# Tuning a nanobody against a VapC45 PIN like domain

A phenylalanine on a helix of the target, a bacterial VapC45 PIN like domain-containing protein, lay at the center of this binding site. The starting nanobody (VHH) surrounded its ring with side chains from the framework and all three CDR loops.

Target sequence: MVNLLNPELRVRDLRKLVAPYLHEVKWDRGVDETSEWVLASHEDNAHKSNLISWLNSKNISGTFEVIITDKAWSNLRYLNWSQLLFGLASYFDQENILIISSDRTWVMEYSPQQIVRFGQW

Starting nanobody: EVQLVESGGGLVQPGGSLTLSCAASGFTFSSFDMAWYRQAPGKKRELVAGIDTSGNTFYMDSVKGRFTISRDNAKNSVYLQMNSLRAEDTAVYYCAAMDFGPNYKEYWGQGTLVTVSS

Backbone model:
């Protein structure tokens, strides 16, 4: 029962709970089921619509808290799911990012090639 | 036929207050999440505050404690109360409506200019 919201956890502690285990993630199939990656271009309405529909299929509550970080763990923030969805264009930009569930049961990975995947431990 | 019309922008001194309003028509307002975004010259549009259909709110860090988003479903309106304004809050503010359901929809207003200057 991992709780990444524990205020006594430093960034280095959060990294230790997540980064060594990323190779164990089982990535869900994407929208078209031929790849684990989903197109996440914020400039293409069809990509955005497909992405939102696919994310909805994960059944995550809008108030559920997540951690968003760069791959170097130098810029870490807490958001809720609704805030992430409203701000996708801001978060899915020029950096590789990880979005980790606060209970460390799932993770999203965004690449600046404008693709995203969702996986579970 | 879908319209989001912002109002309340203007020139204000640092430390001052403004209330932005957004009147919506042409869609089922109570079924959409509402948000305010802003765009300063030469910068990307950024989320300022949002309010979901259940009334849960969220804010960008730099405006927490200063800005308050609210909605009135009877008047098909969303508001942004802006207090303790700073020069960095200068931007065009946009009202947005988003349906994150299976058929994603987003609607945008034309924007209202807020200038914070002494």

All structures and outcomes here come from computation, and none was measured. Residues are numbered sequentially along each chain, not by an antibody scheme.

That central residue, Phe86, was enclosed by the binder's Asp33, Ala35, Leu47, Phe58, Met98 and Phe100, while CDR3 also reached the target's helical stretch from Lys48 to Asn56. Each mutant was made from the current lead, initially the starting nanobody, and compared with it.

## Mutant 1: M34L

With M34L, the predicted affinity for the target stayed about where it was. Met34 in CDR1 only grazed the target's Phe86, and leucine, similarly hydrophobic, did the same. The substitution was not adopted.

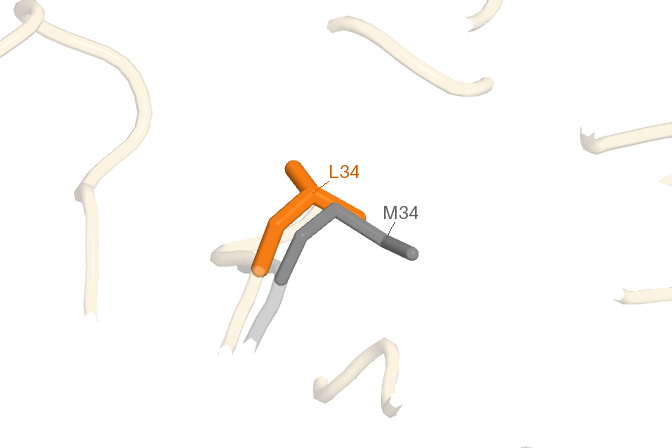
M34L, with the old side chain gray and the new one orange; target residues, blue in the close-ups, are too distant to appear here. Dashes in these pictures mark polar contacts in a single prediction; the text follows the consensus of the predictions, so the two can differ.

## Mutant 2: M98L+F100Y+G101H+Y104W

Introducing M98L+F100Y+G101H+Y104W was predicted to lower binding sharply. In CDR3, Met98 and Phe100 had rested against the target's Phe86, the backbones of Phe100 and Gly101 had hydrogen-bonded to its Asn56, and Tyr104 had covered its Lys48, Ser49 and Ile52. The mutant could not be placed reliably on the target. Added bulk may have crowded the loop, but no single substitution could be blamed.

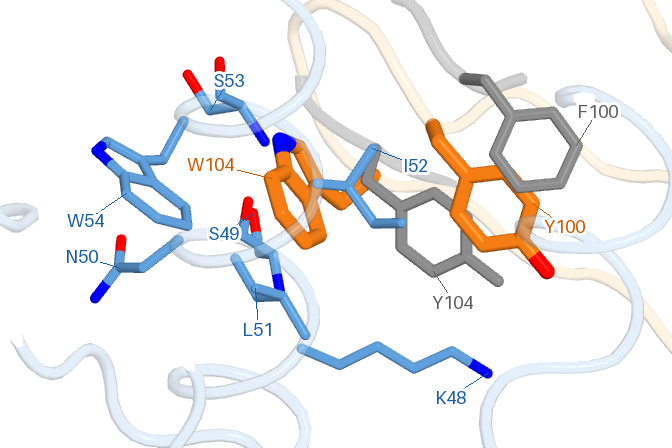
F100Y and Y104W laid onto the earlier design's pose, beside target residues Lys48 to Trp54.

## Mutant 3: D33Y+F58M+Y59F+E106V

For D33Y+F58M+Y59F+E106V, predicted affinity was greatly diminished versus the current lead. Asp33 had adjoined the target's Phe86, Phe58 in CDR2 had lain across its Ser82, Gln83 and Phe86, and Tyr59 had brushed its Gln83. Glu106 in CDR3 had formed a salt bridge with the target's Lys48, which valine cannot do. No dependable complex emerged, and the effects could not be separated.

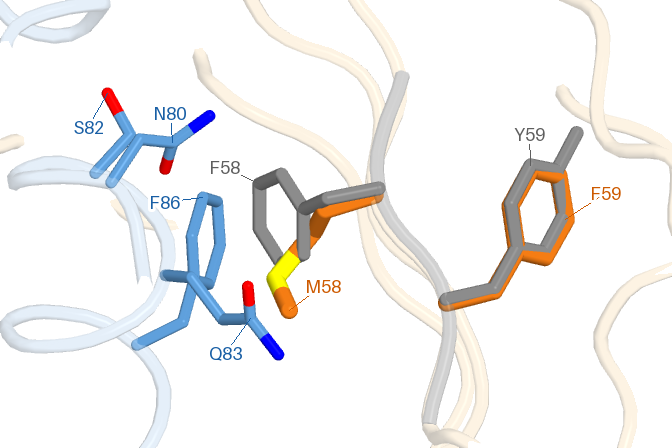
F58M and Y59F superimposed on the earlier pose, with the target's Asn80, Ser82, Gln83 and Phe86.

## Mutant 4: Y59R

Given Y59R, the mutant was expected to fall far short of the current lead in binding. Tyr59 had made only glancing contact with the target's Gln83, yet arginine here left the binding mode uncertain. The contacts did not explain so large a loss.

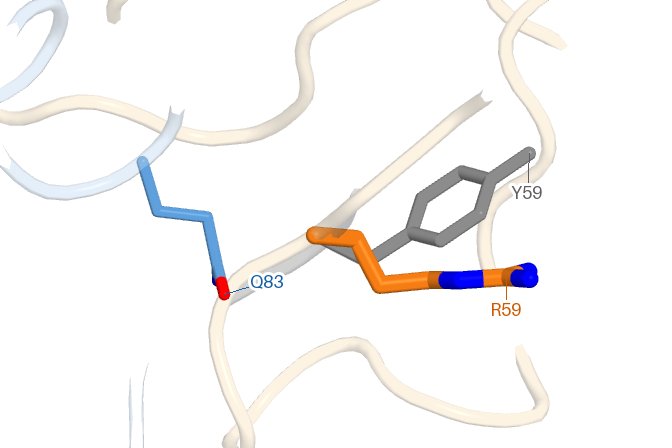
Y59R near the target's Gln83.

## Mutant 5: M98R

Modelled binding after M98R deteriorated severely. Met98 had laid a flexible, nonpolar side chain against the target's Phe86, and the arginine mutant had no convincing placement. A likely reason was the cost of burying a charge in this hydrophobic patch.

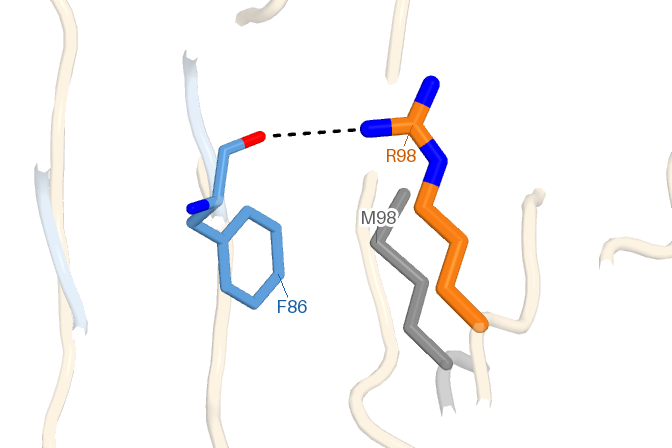
M98R beside the target's Phe86.

## Mutant 6: M98Y

With M98Y, predicted affinity fell steeply. Methionine's contact with the target's Phe86 again gave way to an unreliable model. Tyrosine is uncharged, so charge alone could not account for both results. Arginine and tyrosine are both larger and more polar than methionine, which suggested a snug, nonpolar space.

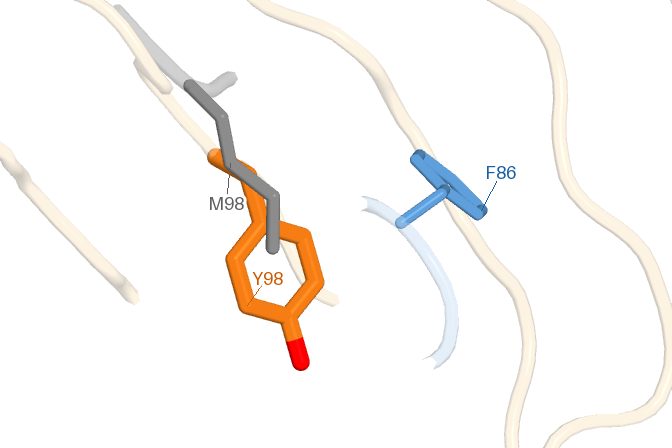
M98Y beside the target's Phe86.

## Mutant 7: D33L+M34V+F58N+F100D

Introducing D33L+M34V+F58N+F100D was predicted to weaken binding greatly. Besides altering CDR1 near the target's Phe86, it replaced both phenylalanines touching that residue with small polar side chains. Aspartate seemed a poor match for the target's Ile52, Leu85 and Phe86, the greasy surface under Phe100, but there was no trustworthy structure to check this against.

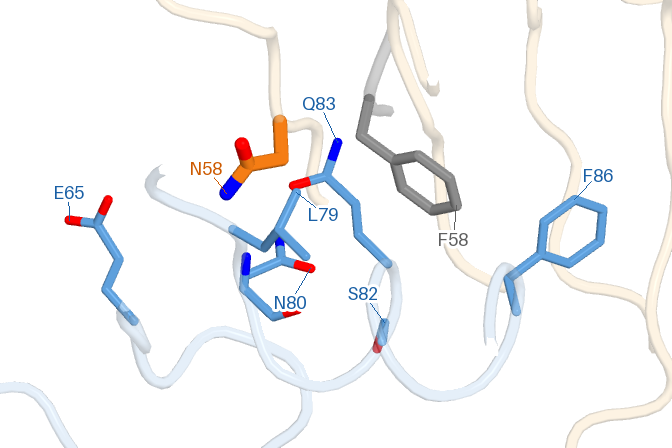
F58N among target residues including Asn80, Ser82, Gln83 and Phe86.

## Mutant 8: D33G

For D33G, predicted affinity was greatly improved over the current lead. Asp33 had pressed against the target's Phe86, whereas glycine scarcely reached it. Elsewhere, the binder's Asn56 gained contact with the target's Thr63, and Phe100 lost its backbone hydrogen bond to the target's own Asn56.

A contact is not always a benefit: a carboxylate held against a nonpolar ring gives up water for little return. Removing it may have relieved that cost and let the binder settle differently. This mutant became the current lead.

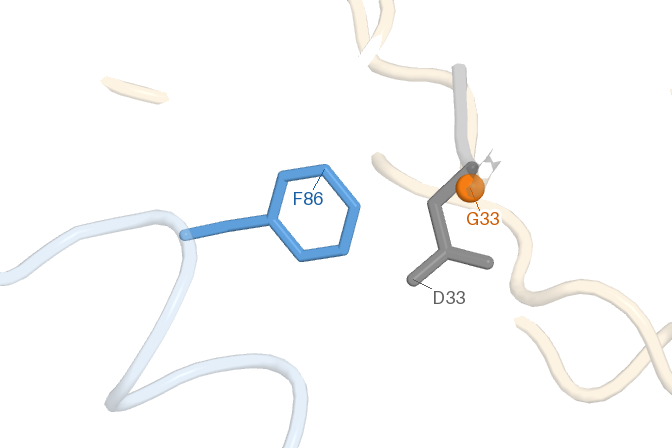
D33G next to the target's Phe86.

## Mutant 9: S31D+N56D+F100V+P102S

Given S31D+N56D+F100V+P102S, the mutant was expected to bind far less well than the current lead. Ser31 had no stable partner, and Pro102 had only skimmed the target's Ser53 and Asn56. The other substitutions put a charge where the binder met the target's Thr63 and shrank the side chain covering its Ile52, Leu85 and Phe86. Either might have hurt, but the complex was too uncertain to tell.

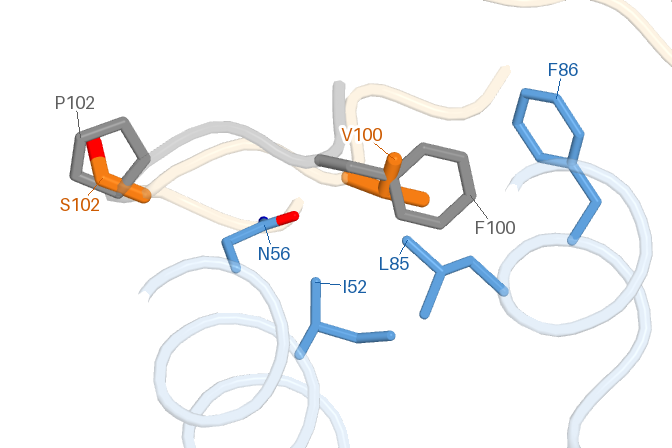
F100V and P102S with the target's Ile52, Asn56, Leu85 and Phe86.

## Mutant 10: P102D

Predicted binding after P102D improved. Where proline had lightly touched the target's Ser53 and Asn56, Asp102 made a backbone hydrogen bond to its Ser49. Phe100 also regained its backbone hydrogen bond to the target's Asn56. Proline restricts the backbone and lacks an amide hydrogen, so aspartate may have let CDR3 fit this polar surface more closely. P102D joined D33G in the current lead.

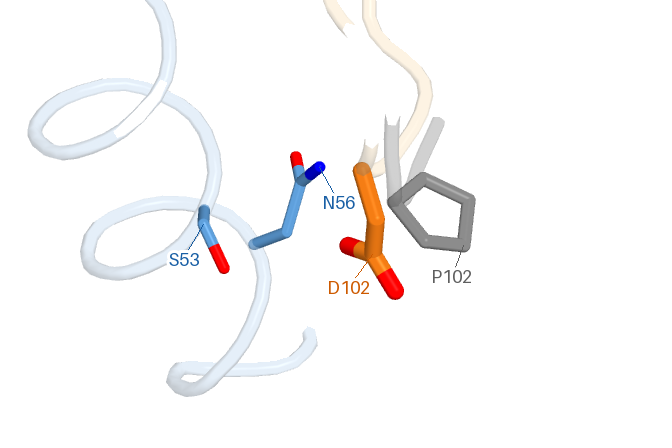
P102D with the target's Ser53 and Asn56.

## Mutant 11: A35V+F58N+D102S+Y104S

With A35V+F58N+D102S+Y104S, computed affinity dropped sharply. Valine added bulk where Ala35 met the target's Phe86, serine replaced the aspartate bonded to its Ser49, and the rings of Phe58 and Tyr104 were gone. Losing aromatic cover on both parts of the site was a plausible cause, although no reliable binding geometry was found.

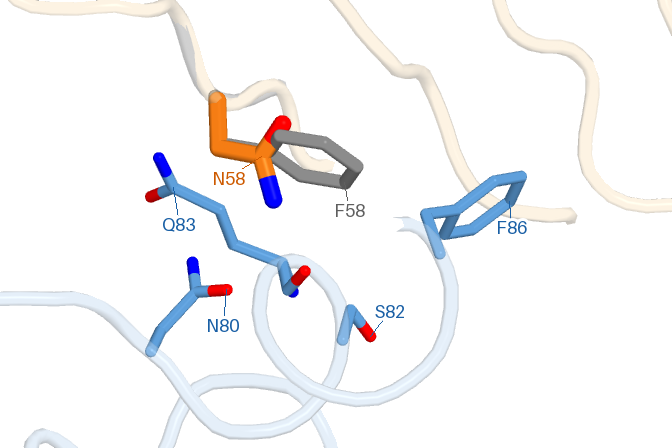
F58N overlaid on the earlier pose, with the target's Asn80, Ser82, Gln83 and Phe86.

## Mutant 12: F32Y

Introducing F32Y was predicted to leave binding essentially intact. Neither phenylalanine nor tyrosine at this CDR1 position made lasting contact with the target, so the added hydroxyl presumably had little to act on. The current lead kept Phe32.

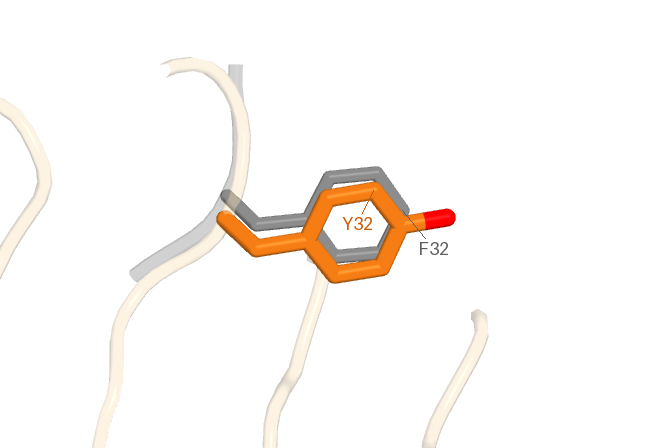
F32Y, with no target residue near enough to be drawn.

## Mutant 13: G33L

For G33L, predicted affinity was far below that of the current lead. Leucine restored side-chain contact with the target's Phe86, but the binder's Asn56 lost touch with the target's Thr63. This refined the lesson of D33G: charged aspartate and nonpolar leucine both fared much worse than glycine, and both lacked the Thr63 contact. Size therefore seemed to matter more than charge.

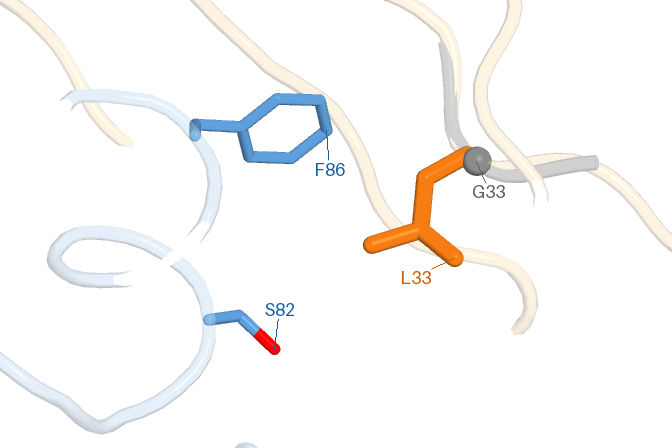
G33L with the target's Ser82 and Phe86.

## Mutant 14: G33D+T57N+F100L+D102L

Given G33D+T57N+F100L+D102L, the mutant was expected to trail the current lead in binding by a wide margin. Thr57 had been only marginally in touch with the target's Asn80. The remaining substitutions removed the favorable Gly33 and Asp102 and took the aromatic ring off the target's hydrophobic patch. Any of these could have contributed, and the new contacts could not be resolved.

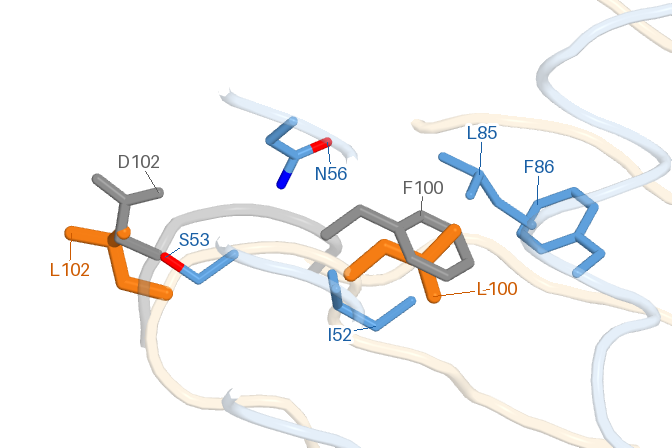
F100L and D102L with the target's Ile52, Ser53, Asn56, Leu85 and Phe86.

## Mutant 15: A35L+F58L+F100R+D102S

Modelled binding after A35L+F58L+F100R+D102S deteriorated greatly. Ala35, Phe58 and Phe100 had all lined the pocket for the target's Phe86, while Asp102 had bonded to its Ser49. Reshaping that lining and adding a positive charge probably spoiled the fit, though the mutant gave no credible complex to inspect.

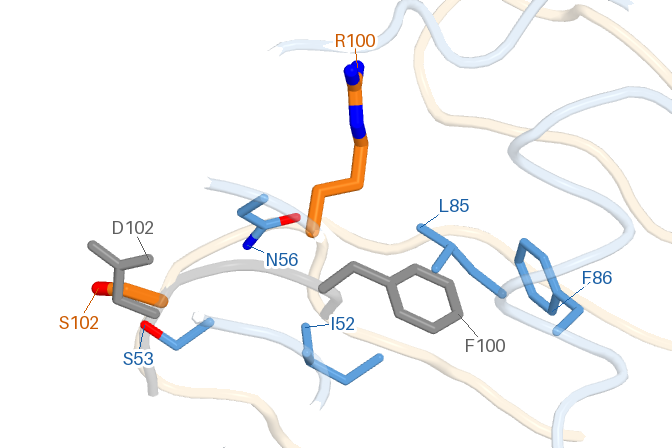
F100R and D102S laid onto the earlier pose, with the target's Ile52, Ser53, Asn56, Leu85 and Phe86.

## Mutant 16: Y59F

With Y59F, predicted affinity held roughly level. Tyrosine's faint contact with the target's Gln83 became a backbone hydrogen bond, without evident benefit. Set beside Y59R, this suggested that the aromatic ring mattered, perhaps for supporting CDR2, while the hydroxyl was dispensable. Tyr59 stayed.

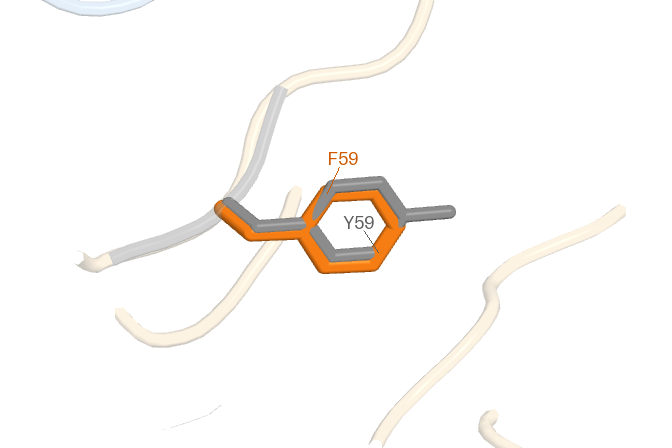
Y59F, with no target residue close enough to show.

## Mutant 17: M34L+D52T+S54D+G101T

Introducing M34L+D52T+S54D+G101T was predicted to raise binding. Like their predecessors, Leu34 grazed the target's Phe86, Thr52 its Ser82, and Thr101 its Ile52 and Asn56, while position 54 still had no steady partner. The contacts thus offered no explanation. M34L had been neutral alone in the starting nanobody, and no individual substitution could be credited here. All four were carried into the current lead.

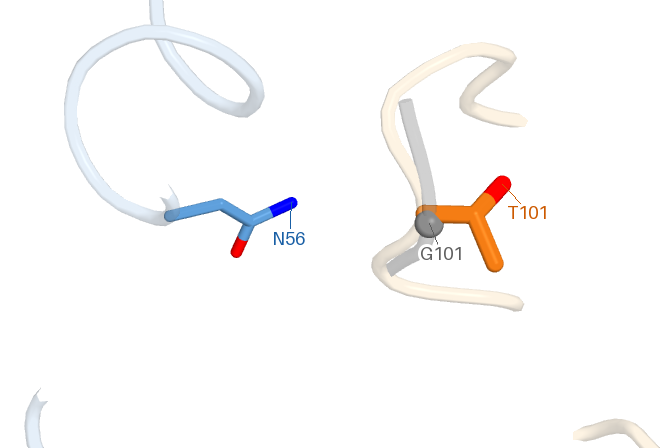
G101T near the target's Asn56.

## Mutant 18: Y104N

For Y104N, computed affinity was much diminished versus the current lead. Tyr104 had spanned the target's Lys48, Ser49 and Ile52, whereas asparagine kept the first two and no longer covered Ile52. Asp102 also lost a hydrogen bond that it made to the target's Asn56 in the current lead. The large ring probably both shielded Ile52 and steadied the loop.

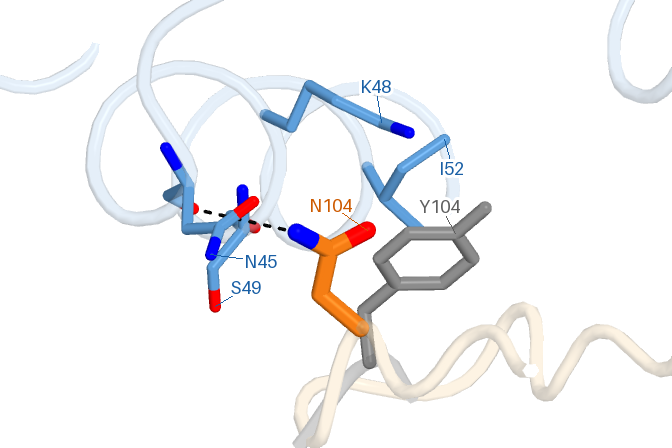
Y104N with the target's Asn45, Lys48, Ser49 and Ile52.

## Mutant 19: A35I+T52S+T101H+E106Q

Given A35I+T52S+T101H+E106Q, the mutant was expected to bind far more weakly than the current lead. Thr52 and Thr101 had been peripheral, but isoleucine added branched bulk beside the target's Phe86, and glutamine removed the charge paired with its Lys48. Both were reasonable suspects, though neither was tested alone and the mutant's placement remained doubtful.

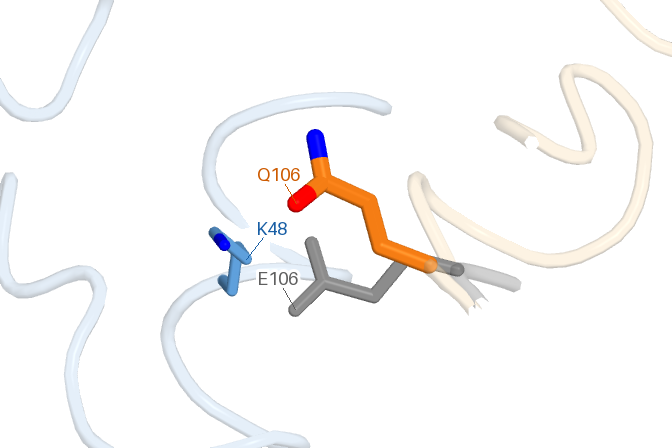
E106Q superimposed on the earlier pose, beside the target's Lys48.

## The resulting design

The best design was mutant 17, which carried D33G+M34L+D52T+S54D+G101T+P102D relative to the start. It was predicted to bind far better than the starting nanobody, and its interface was modelled with confidence.

Final sequence: EVQLVESGGGLVQPGGSLTLSCAASGFTFSSFGLAWYRQAPGKKRELVAGITTDGNTFYMDSVKGRFTISRDNAKNSVYLQMNSLRAEDTAVYYCAAMDFTDNYKEYWGQGTLVTVSS

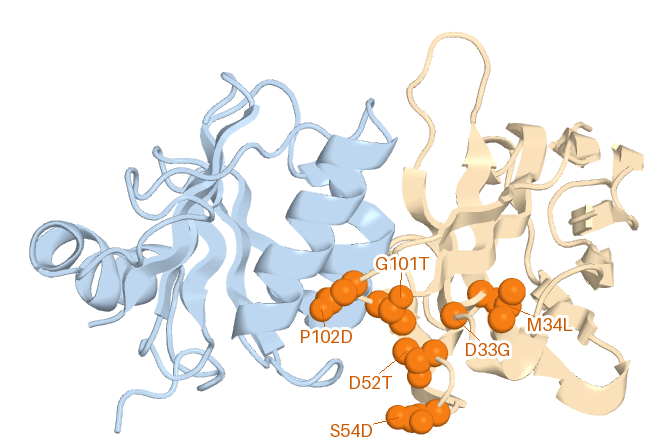
The whole final complex, with the target pale blue, the binder pale orange and the side chains that differ from the start as orange spheres.

## What this target wants from a binder

The predictions favored a close-fitting, nonpolar pocket for the target's Phe86, built from the binder's small Ala35, aliphatic Leu47, flexible Met98 and aromatic Tyr37, Phe58 and Phe100. At neighboring position 33 they favored glycine, and at position 59 an aromatic ring.

Along the target's Lys48 to Asn56 stretch, they favored a large ring at binder position 104 to reach Ile52, and aspartate over proline at 102. In the final model, Asp102 hydrogen-bonded to the target's Ser53 and Asn56. Salt bridges joined the binder's Glu106 and Lys44 to the target's Lys48 and Asp93, respectively, and Tyr37 hydrogen-bonded to the Phe86 backbone, although these links were not tested individually.

The clearest things to avoid, by the predictions, were aspartate or leucine at binder position 33, arginine at 59, arginine or tyrosine at 98, and asparagine at 104. Enlarging Ala35 or replacing Phe58, Phe100 or Glu106 was also disfavored, but that evidence came only from combined substitutions.